The target is the carboxypeptidase regulatory-like domain-containing protein of Calycomorphotria hydatis.

Target sequence: MSRIFALLLLCGTLLSAGCSPKSDGPQRYSLSGVVTYNGQPVEYGQVMLSPDRDKGNSGPASVARIQNGEYETFPGKGVVGGAFKVTITSDNPQNEYSDPIFPPYKTTVELPHEATTHDFVVPVK

Starting antibody Fv, with heavy and light chains each numbered sequentially: VH: QVQLQQSGAELVKPGASVKLSCTPSGFTGTPPYVQWVKQRPEQGLEWIGRIFAGIGTTKYDPKFQGKATITADTSSNTAYLQLSSLTSEDTAVYYCASTGYDYENSRLREYWGQGTTVTVSS VL: DIEMTQSPSSLGVSVGEKVTMSCKSSQNLLRPVRGRNYLAWYQQKPGQSPKLLIYWASTRASGVPDRFTGTGSGTDFTLTISSVKAEDLAVYYCQQIYEPPLTFGAGTKLELK

Co-folded model of the target and the binder:
């Protein structure tokens, strides 16, 4: 009869006292890959991924820098999976005051609910 | 809402070194370029140099080589200007600026920090 | 290095008057493949950071009133304020943005009479 109090004290006070970390956002998965333009790596630029609300997706946007043709989302800043609208942009590493190397490239992608690799090819106009 | 927050004023002695910071907030992604500009009291603007953040490559005005060292910390997105062997000629306001292309509007955008005053007194 | 020469060093004007100031570079700032002149103009009000007014010699930065006009090409550039307002009291700098070091002119100080 008295033994129930000891178990309740152990479970109620120590385990529930804010020791259960909870994420306030959806689970996010790492995304990486390469970006090419005109057969060459995009030296510097950006991949922006926004959940495609028109296809019922939701959640945070993800942004990754392109360096030497490669991009990877920062740990904890990956994608939620599902349908995305993607915008790819370039920087000119020689002159910060120059036009971009190509106009912003917009596309869509379906991403799995797991860490994955996806390559982008920016079309030549 | 987009800002470059610079570190506080410095009062230092000749021969010392100082390290100034410039931290972006409200930006989407990491700013690609951070520039540093010097302005002595009642005088014009002098370009010191810039860093291409993420890669870490720098360019300097030759007259600041050996005086100024520009670095960046990608984990905090903070850029730094270190000034060495300080003299009274280094008494100035030091600005950081970030320049980038606004793809949505097909134009350049440039943001300036508030400036950091460095006073070198003997 | 590219030298930038501004004139005059100062101007006194009345509200509503047209102001013209000059910036000359020691080197051609035109990149022909893109047809752009790599020249910027800045406004710095007392106690404030510089503000980009004009880039590529004639393109107004966001939020800059259309009374500010940049013209010129090659080595000779002009900033014009079509009708000066009291809030235009500042020093105006040109800067070549063609290649590092990105040198500034010495500035033109605009004073209201």
């Amino acid at each position: 009869m008295s033994r129930i109090f000891a178990l309740l004290l152990l479970c109620g006070t120590l385990l529930s006292a804010g020791c259960s970390p909870k994420s306030d956002g959806p689970q996010r998965y790492s995304l990486s890959g390469v970006v090419t333009y005109n057969g060459q790596p995009v030296e510097y630029g950006q991949v922006m991924l926004s959940p495609d609300r028109d296809k019922g997706n939701s959640g945070p946007a993800s942004v990754a820098r392109i360096q030497n043709g490669e991009y990877e989302t920062f740990p904890g800043k990956g994608v939620v999976g599902g349908a995305f609208k993607v915008t790819i942009t370039s920087d000119n590493p020689q002159n910060e005051y120059s036009d971009p190397i190509f106009p912003p490239y917009k596309t869509t992608v379906e991403l799995p609910h797991e860490a994955t690799t996806h390559d982008f090819v920016v079309p030549v106009k | 809402q987009v800002q470059l927050q610079q570190s506080g004023a410095e009062l230092v002695k000749p021969g010392a070194s100082v390290k100034l910071s410039c931290t972006p907030s409200g930006f989407t992604g990491t700013p690609p370029y951070v520039q540093w500009v010097k302005q002595r009291p009642e005088q014009g603007l002098e370009w010191i140099g810039r860093i291409f953040a993420g890669i870490g490559t720098t360019k300097y005005d030759p007259k600041f080589q050996g005086k100024a060292t520009i670095t960046a910390d990608t984990s905090s997105n903070t850029a730094y200007l270190q000034l060495s062997s300080l003299t009274s000629e280094d008494t100035a306001v030091y600005y950081c600026a970030s320049t980038g292309y606004d793809y949505e509007n097909s134009r350049l955008r440039e943001y300036w920090g508030q400036g950091t005053t460095v006073t070198v007194s003997s | 290095d590219i030298e930038m020469t501004q004139s005059p060093s100062s101007l006194g004007v009345s509200v509503g008057e047209k102001v013209t100031m000059s910036c000359k570079s020691s080197q051609n700032l035109l990149r022909p493949v893109r047809g752009r002149n790599y020249l910027a103009w800045y406004q710095q009000k007392p106690g404030q950071s510089p503000k980009l007014l004009i880039y590529w010699a004639s393109t107004r930065a966001s939020g800059v009133p259309d009374r500010f006009t940049g013209t010129g090409s090659g080595t000779d550039f002009t900033l014009t304020i079509s009708s000066v307002k009291a809030e235009d009291l500042a020093v105006y700098y040109c800067q070549q943005i063609y290649e590092p070091p990105l040198t500034f002119g010495a500035g033109t100080k605009l004073e209201l009479k």

All structures and effects on binding described here are computed, not measured.

The first candidate swaps light glycine 35 to asparagine, which is predicted to be about neutral for binding. Neither residue makes a lasting contact with the target from this CDR-L1 position, and the starting design remains the baseline.

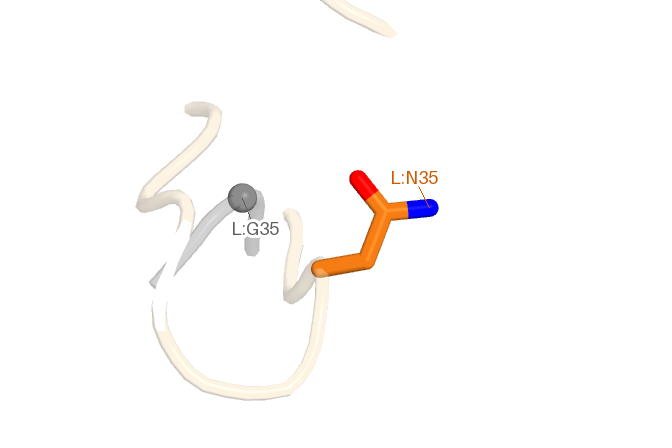
Light glycine 35 to asparagine, with the old residue in gray and the new in orange; target residues, blue in close-ups, are too distant to appear. Here and below, any dashes link polar atoms that lie close in one sampled model; some don't hold up in repeat predictions, and the text doesn't count them.

Bearing heavy serine 106 to tryptophan, the binder is predicted to bind more strongly. The CDR-H3 serine has no stable partner, whereas the indole lies against target Pro103 and Pro104. Proline rings pair well with aromatic faces, which probably explains the gain. Heavy Thr30 also picks up target Arg65, and heavy Phe52 meets target Asp91. This candidate becomes the baseline.

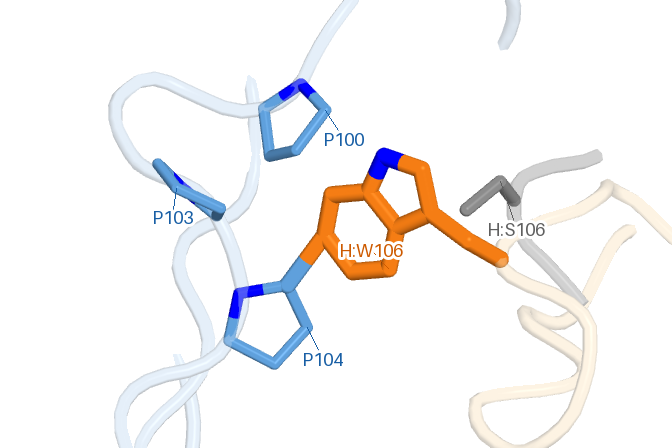
Heavy serine 106 to tryptophan, with target Pro100, Pro103 and Pro104.

With heavy leucine 108 to tyrosine, predicted binding goes down. The CDR-H3 leucine rests against target Tyr97, but its replacement finds no consistent contact. The binder shifts, and light Tyr38 loses its hydrogen bond to target Ser98. A compact aliphatic side chain seems to fit better beside the target's ring, and leucine stays.

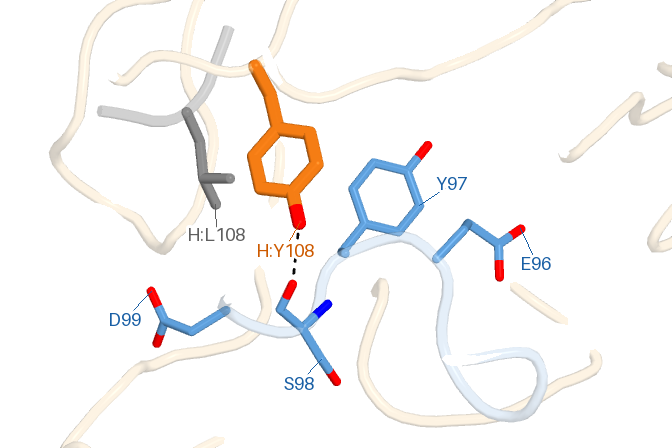
Heavy leucine 108 to tyrosine, with target Glu96, Tyr97, Ser98 and Asp99.

After a swap of light leucine 102 to alanine, affinity is expected to stay roughly where it is. Shortening this CDR-L3 side chain removes its contact with target Tyr97, a loss perhaps tolerated because several other binder residues surround that ring. The swap is not kept.

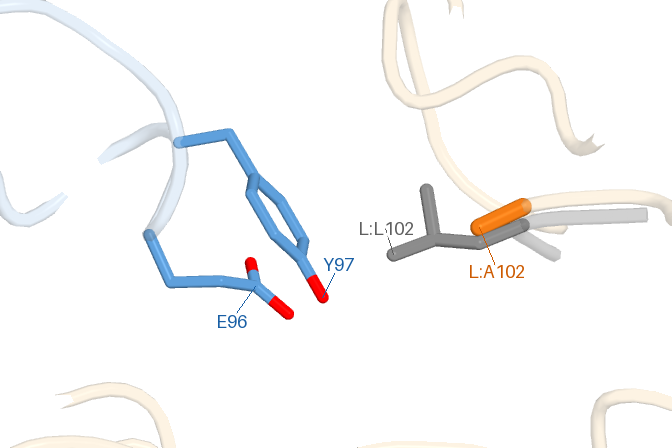
Light leucine 102 to alanine, with target Glu96 and Tyr97.

Given heavy threonine 99 to proline, the binder is predicted to bind better. Threonine only grazes target Tyr97, while proline sits against both Glu96 and Tyr97, plausibly filling space and stiffening the base of CDR-H3. Heavy Tyr33 gains packing with target Asn92, and heavy framework Asn77 gains a hydrogen bond to target Arg65. The bond from light Tyr38 to target Ser98 is lost here too, so it appears dispensable. The proline joins the baseline.

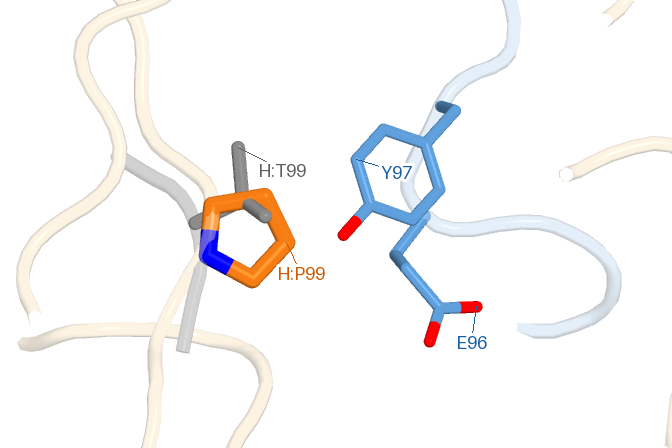
Heavy threonine 99 to proline, with target Glu96 and Tyr97.

With heavy phenylalanine 52 to glutamate applied, modelled binding is greatly reduced. The CDR-H2 ring covers target Tyr44, Asp91 and Pro93; glutamate instead forms a salt bridge with target Arg65 in a shifted pose. Despite some gains elsewhere, heavy Thr30, Pro32 and Tyr33 lose contacts with target Gln46, Asp91 and Asn92, respectively. An ion pair apparently cannot replace the broad aromatic surface, and the baseline stands.

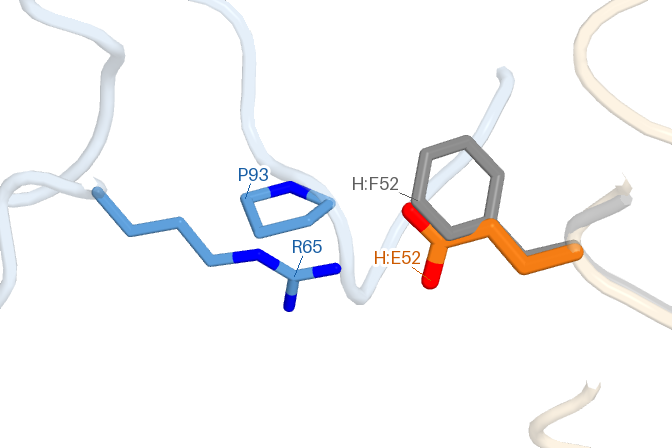
Heavy phenylalanine 52 to glutamate, with target Arg65 and Pro93 and the old binder superposed on the new pose.

For binding the target, light isoleucine 97 to aspartate is predicted to be strongly detrimental. The CDR-L3 isoleucine contacts target Tyr97 while its backbone hydrogen-bonds to target Asn95. The candidate cannot be placed reliably on the target, so its contacts are unknown, but burying a charge beside the aromatic ring is a likely cost. Isoleucine is retained.

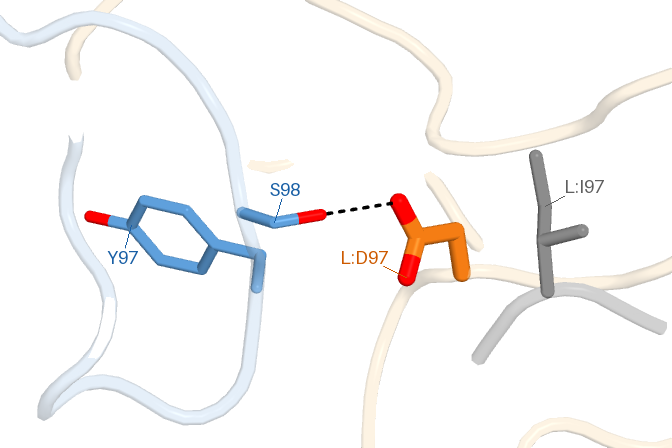
Light isoleucine 97 to aspartate, with target Tyr97 and Ser98.

Carrying heavy proline 31 to tyrosine, heavy arginine 50 to methionine and heavy phenylalanine 52 to isoleucine, the binder is predicted to bind far less strongly. In the baseline, heavy Pro31 brushes target Arg65, heavy Arg50 bonds to target Glu96 and the Pro93 backbone, and heavy Phe52 covers target Tyr44, Asp91 and Pro93. No dependable arrangement emerges for the candidate. Removing both a salt bridge and an aromatic ring could explain this, though no swap is isolated. None is kept.

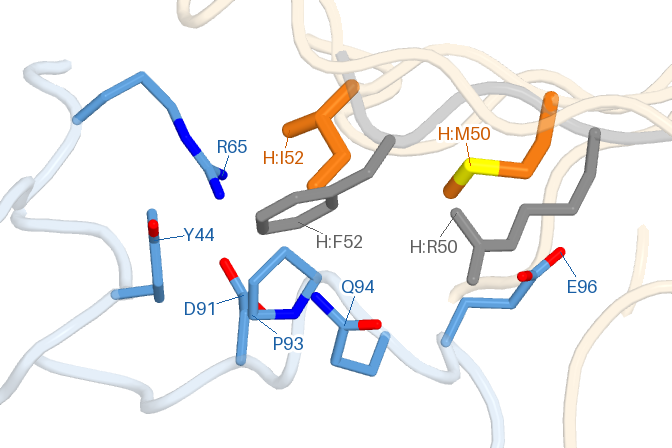
Heavy phenylalanine 52 to isoleucine and arginine 50 to methionine, with target residues including Tyr44, Asp91, Pro93 and Glu96.

When heavy threonine 28 to proline, heavy tyrosine 33 to tryptophan and light tyrosine 38 to asparagine are combined, computed binding falls. Heavy position 28 stays in marginal contact with target Met48 and Val63. Heavy Trp33 keeps target Glu96 and reaches Pro93 and Asn95, but lacks the tyrosine's hydrogen bond to the Asn92 backbone. Light Asn38 gives up packing with target Asn95, Tyr97 and Ser98, and light Trp56 loses its hold on target Tyr97 and Asp99. Either tyrosine may matter, and the baseline is unchanged.

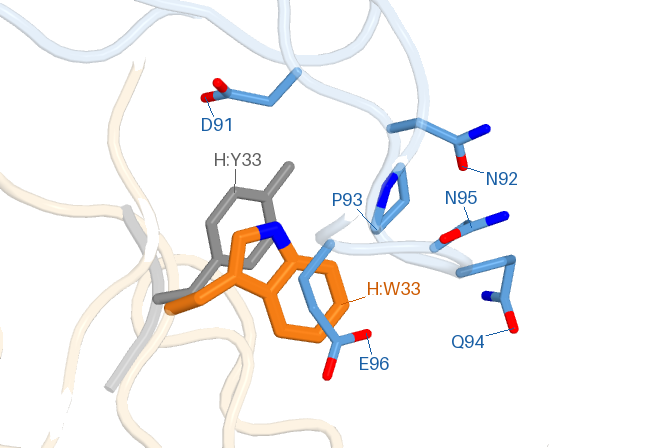
Heavy tyrosine 33 to tryptophan, with target Asp91 through Glu96.

Following heavy alanine 53 to valine, heavy leucine 108 to aspartate and light tyrosine 98 to proline, affinity is expected to drop sharply. Beforehand, heavy Ala53 skims target Arg65, heavy Leu108 flanks target Tyr97, and the light Tyr98 backbone hydrogen-bonds to target Asn95. The new complex is too uncertain to assign contacts. Aspartate may be unwelcome beside the ring and proline may distort CDR-L3, but the effects cannot be separated. All three are dropped.

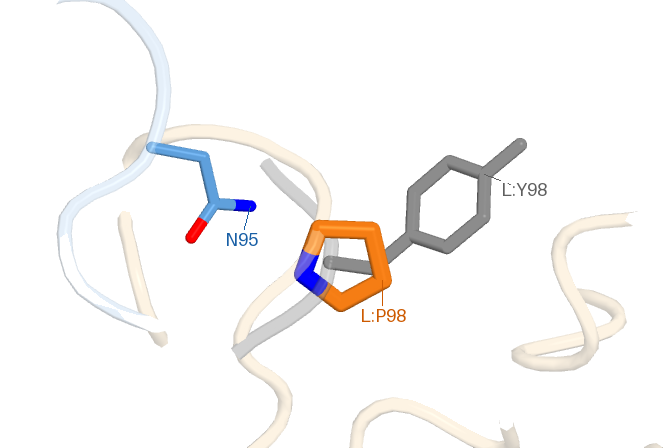
Light tyrosine 98 to proline, with target Asn95 and the candidate superposed on the baseline pose.

If given heavy phenylalanine 52 to leucine, heavy tyrosine 103 to phenylalanine and light leucine 102 to arginine, the binder is predicted to bind much worse. Heavy Leu52 retains only a faint contact with target Pro93, and CDR-H1 loses contacts with target Gln46, Asp91 and Asn92. Heavy Phe103 keeps target Thr89 and Pro104 and adds Pro100. Light Arg102 still meets target Tyr97, adding a hydrogen bond to Asn95 and a salt bridge to Glu96. The CDR-H1 losses echo those with glutamate at heavy 52, which suggests, without proving, that the missing ring is responsible. The baseline holds.

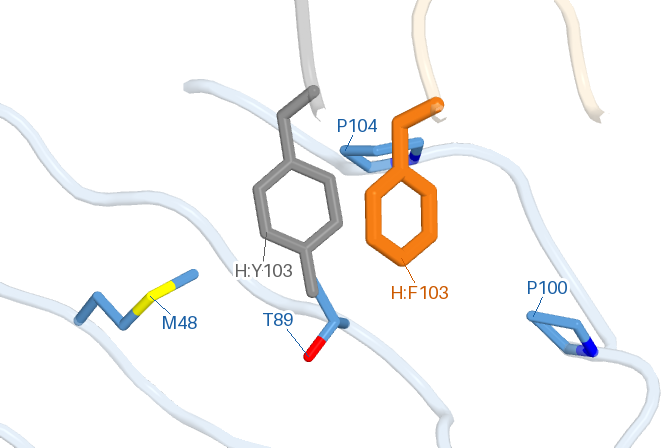
Heavy tyrosine 103 to phenylalanine, with target Met48, Thr89, Pro100 and Pro104.

With heavy glycine 54 to proline, heavy threonine 57 to phenylalanine and heavy tyrosine 101 to tryptophan in place, predicted binding is enhanced. Proline settles against target Arg65, which glycine scarcely reaches. Phenylalanine covers target Pro93 and Gln94 from a previously unengaged position, and tryptophan preserves the contact with target Pro100. Heavy Arg50 gains a hydrogen bond to the target Gln94 backbone, while heavy Ser75 leaves target Phe74. Broader CDR-H2 packing is a plausible cause, but the credit belongs to the set, which enters the baseline.

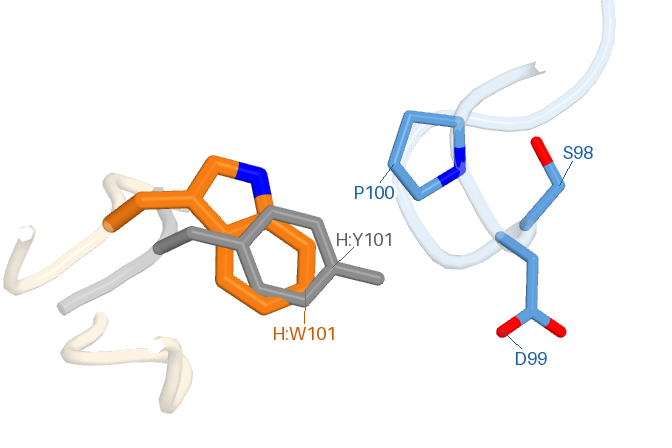
Heavy tyrosine 101 to tryptophan, with target Ser98, Asp99 and Pro100.

As far as modelled binding goes, heavy proline 32 to methionine, heavy glycine 100 to leucine and heavy arginine 107 to glutamate are together detrimental. Methionine keeps target Asp91 and adds Met48 and Thr89, while the other two positions have no regular target partner before or after. However, heavy Thr30 loses its backbone hydrogen bond to target Gln46, and heavy Pro54 comes off target Arg65. Replacing proline and glycine may alter the shapes of the loops. The swaps are discarded.

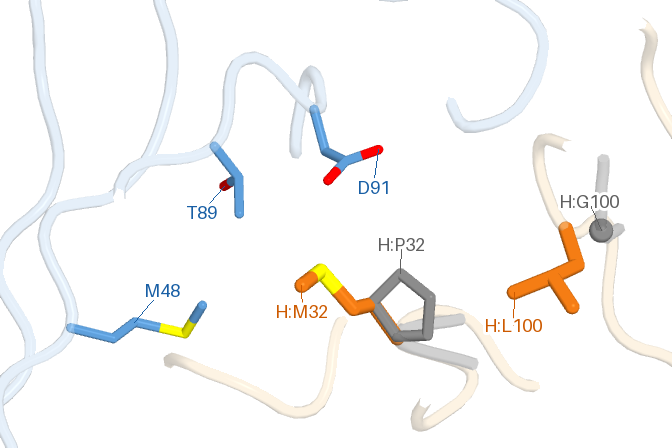
Heavy proline 32 to methionine and glycine 100 to leucine, with target Met48, Thr89 and Asp91 and the old binder superposed on the new pose.

On swapping heavy isoleucine 55 to leucine, affinity is expected to decrease greatly. Both CDR-H2 side chains lie against target Tyr44. Target Pro93 loses heavy Phe57 and gains heavy Tyr33. Branching may matter here, but these small contact changes do not explain so large an effect. Isoleucine stays.

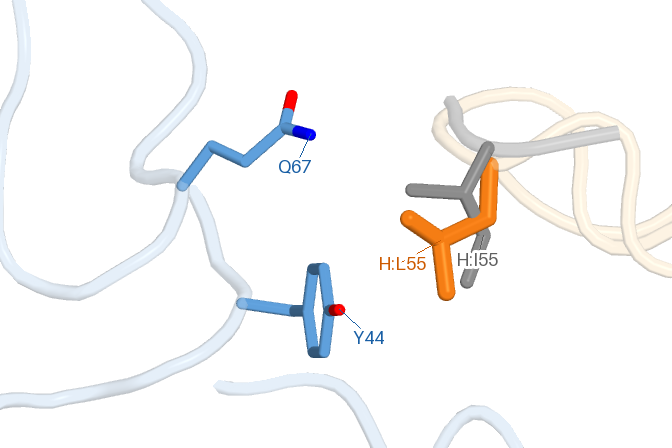
Heavy isoleucine 55 to leucine, with target Tyr44 and Gln67.

Bearing heavy arginine 50 to tryptophan, the binder is predicted to bind far more weakly. The CDR-H2 arginine forms a salt bridge with target Glu96 and a hydrogen bond to the Gln94 backbone; tryptophan only leans on target Pro93 and Gln94. Heavy Lys59 gains a hydrogen bond to target Gln94, but light Tyr98 loses its bond to target Asn95. Target Glu96, deprived of its partner, now lies near heavy Glu110, where repulsion probably adds to the cost. Arginine is retained.

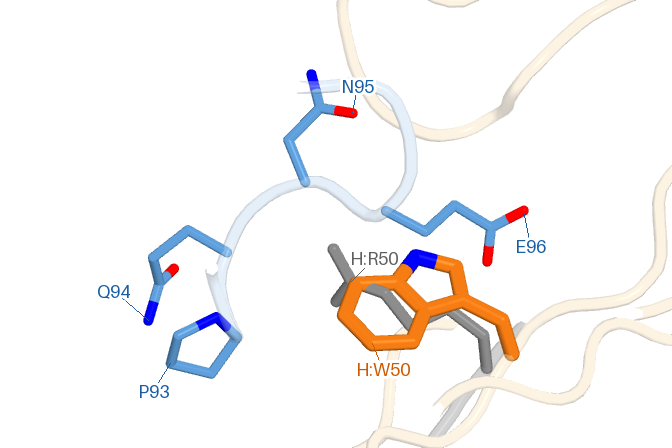
Heavy arginine 50 to tryptophan, with target Pro93, Gln94, Asn95 and Glu96.

The best design overall carries five heavy-chain swaps: glycine 54 to proline, threonine 57 to phenylalanine, threonine 99 to proline, tyrosine 101 to tryptophan and serine 106 to tryptophan. It is predicted to bind far better than the start, with moderate confidence in the modelled interface.

Final sequence: VH: QVQLQQSGAELVKPGASVKLSCTPSGFTGTPPYVQWVKQRPEQGLEWIGRIFAPIGFTKYDPKFQGKATITADTSSNTAYLQLSSLTSEDTAVYYCASPGWDYENWRLREYWGQGTTVTVSS VL: DIEMTQSPSSLGVSVGEKVTMSCKSSQNLLRPVRGRNYLAWYQQKPGQSPKLLIYWASTRASGVPDRFTGTGSGTDFTLTISSVKAEDLAVYYCQQIYEPPLTFGAGTKLELK

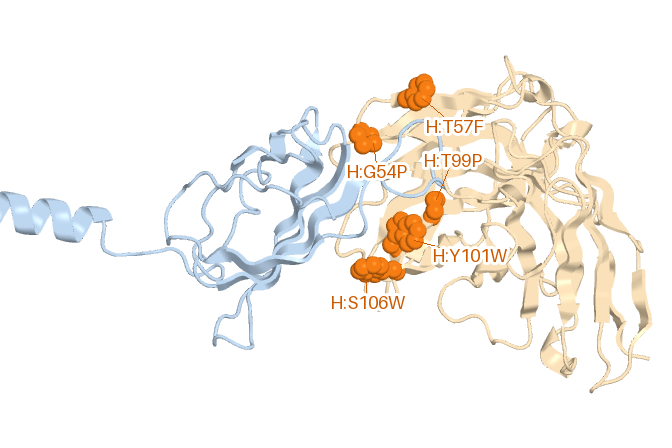
The final complex, with the target in pale blue, the binder in pale orange and the side chains that differ from the start as orange spheres.

The predictions favor a binder that encloses the target loop from Asn92 to Pro100. Target Tyr97 is best served by nonpolar neighbors at light Ile97, heavy Leu108 and heavy Pro99, with hydrogen bonds from heavy Gln35 and Glu110; light Leu102 can be shortened. The loop's acidic residues pair with positive side chains, heavy Arg50 for target Glu96 and light Arg34 and Arg36 for target Asp99, although the latter two arginines are untested.

Around this core, the predictions favor aromatic rings over the target's prolines: heavy Phe52 on Pro93, heavy Trp106 on Pro103 and Pro104, and, as a set with heavy Pro54, heavy Phe57 and Trp101 on Pro93 and Pro100. Heavy 55 prefers isoleucine to leucine beside target Tyr44, and heavy Tyr33 and light Tyr38 are more tentatively worth keeping. The predictions argue against acidic replacements for the nonpolar residues around target Tyr97, tyrosine at heavy 108, and giving up the charge at heavy 50 or the ring at heavy 52, even in exchange for new contacts.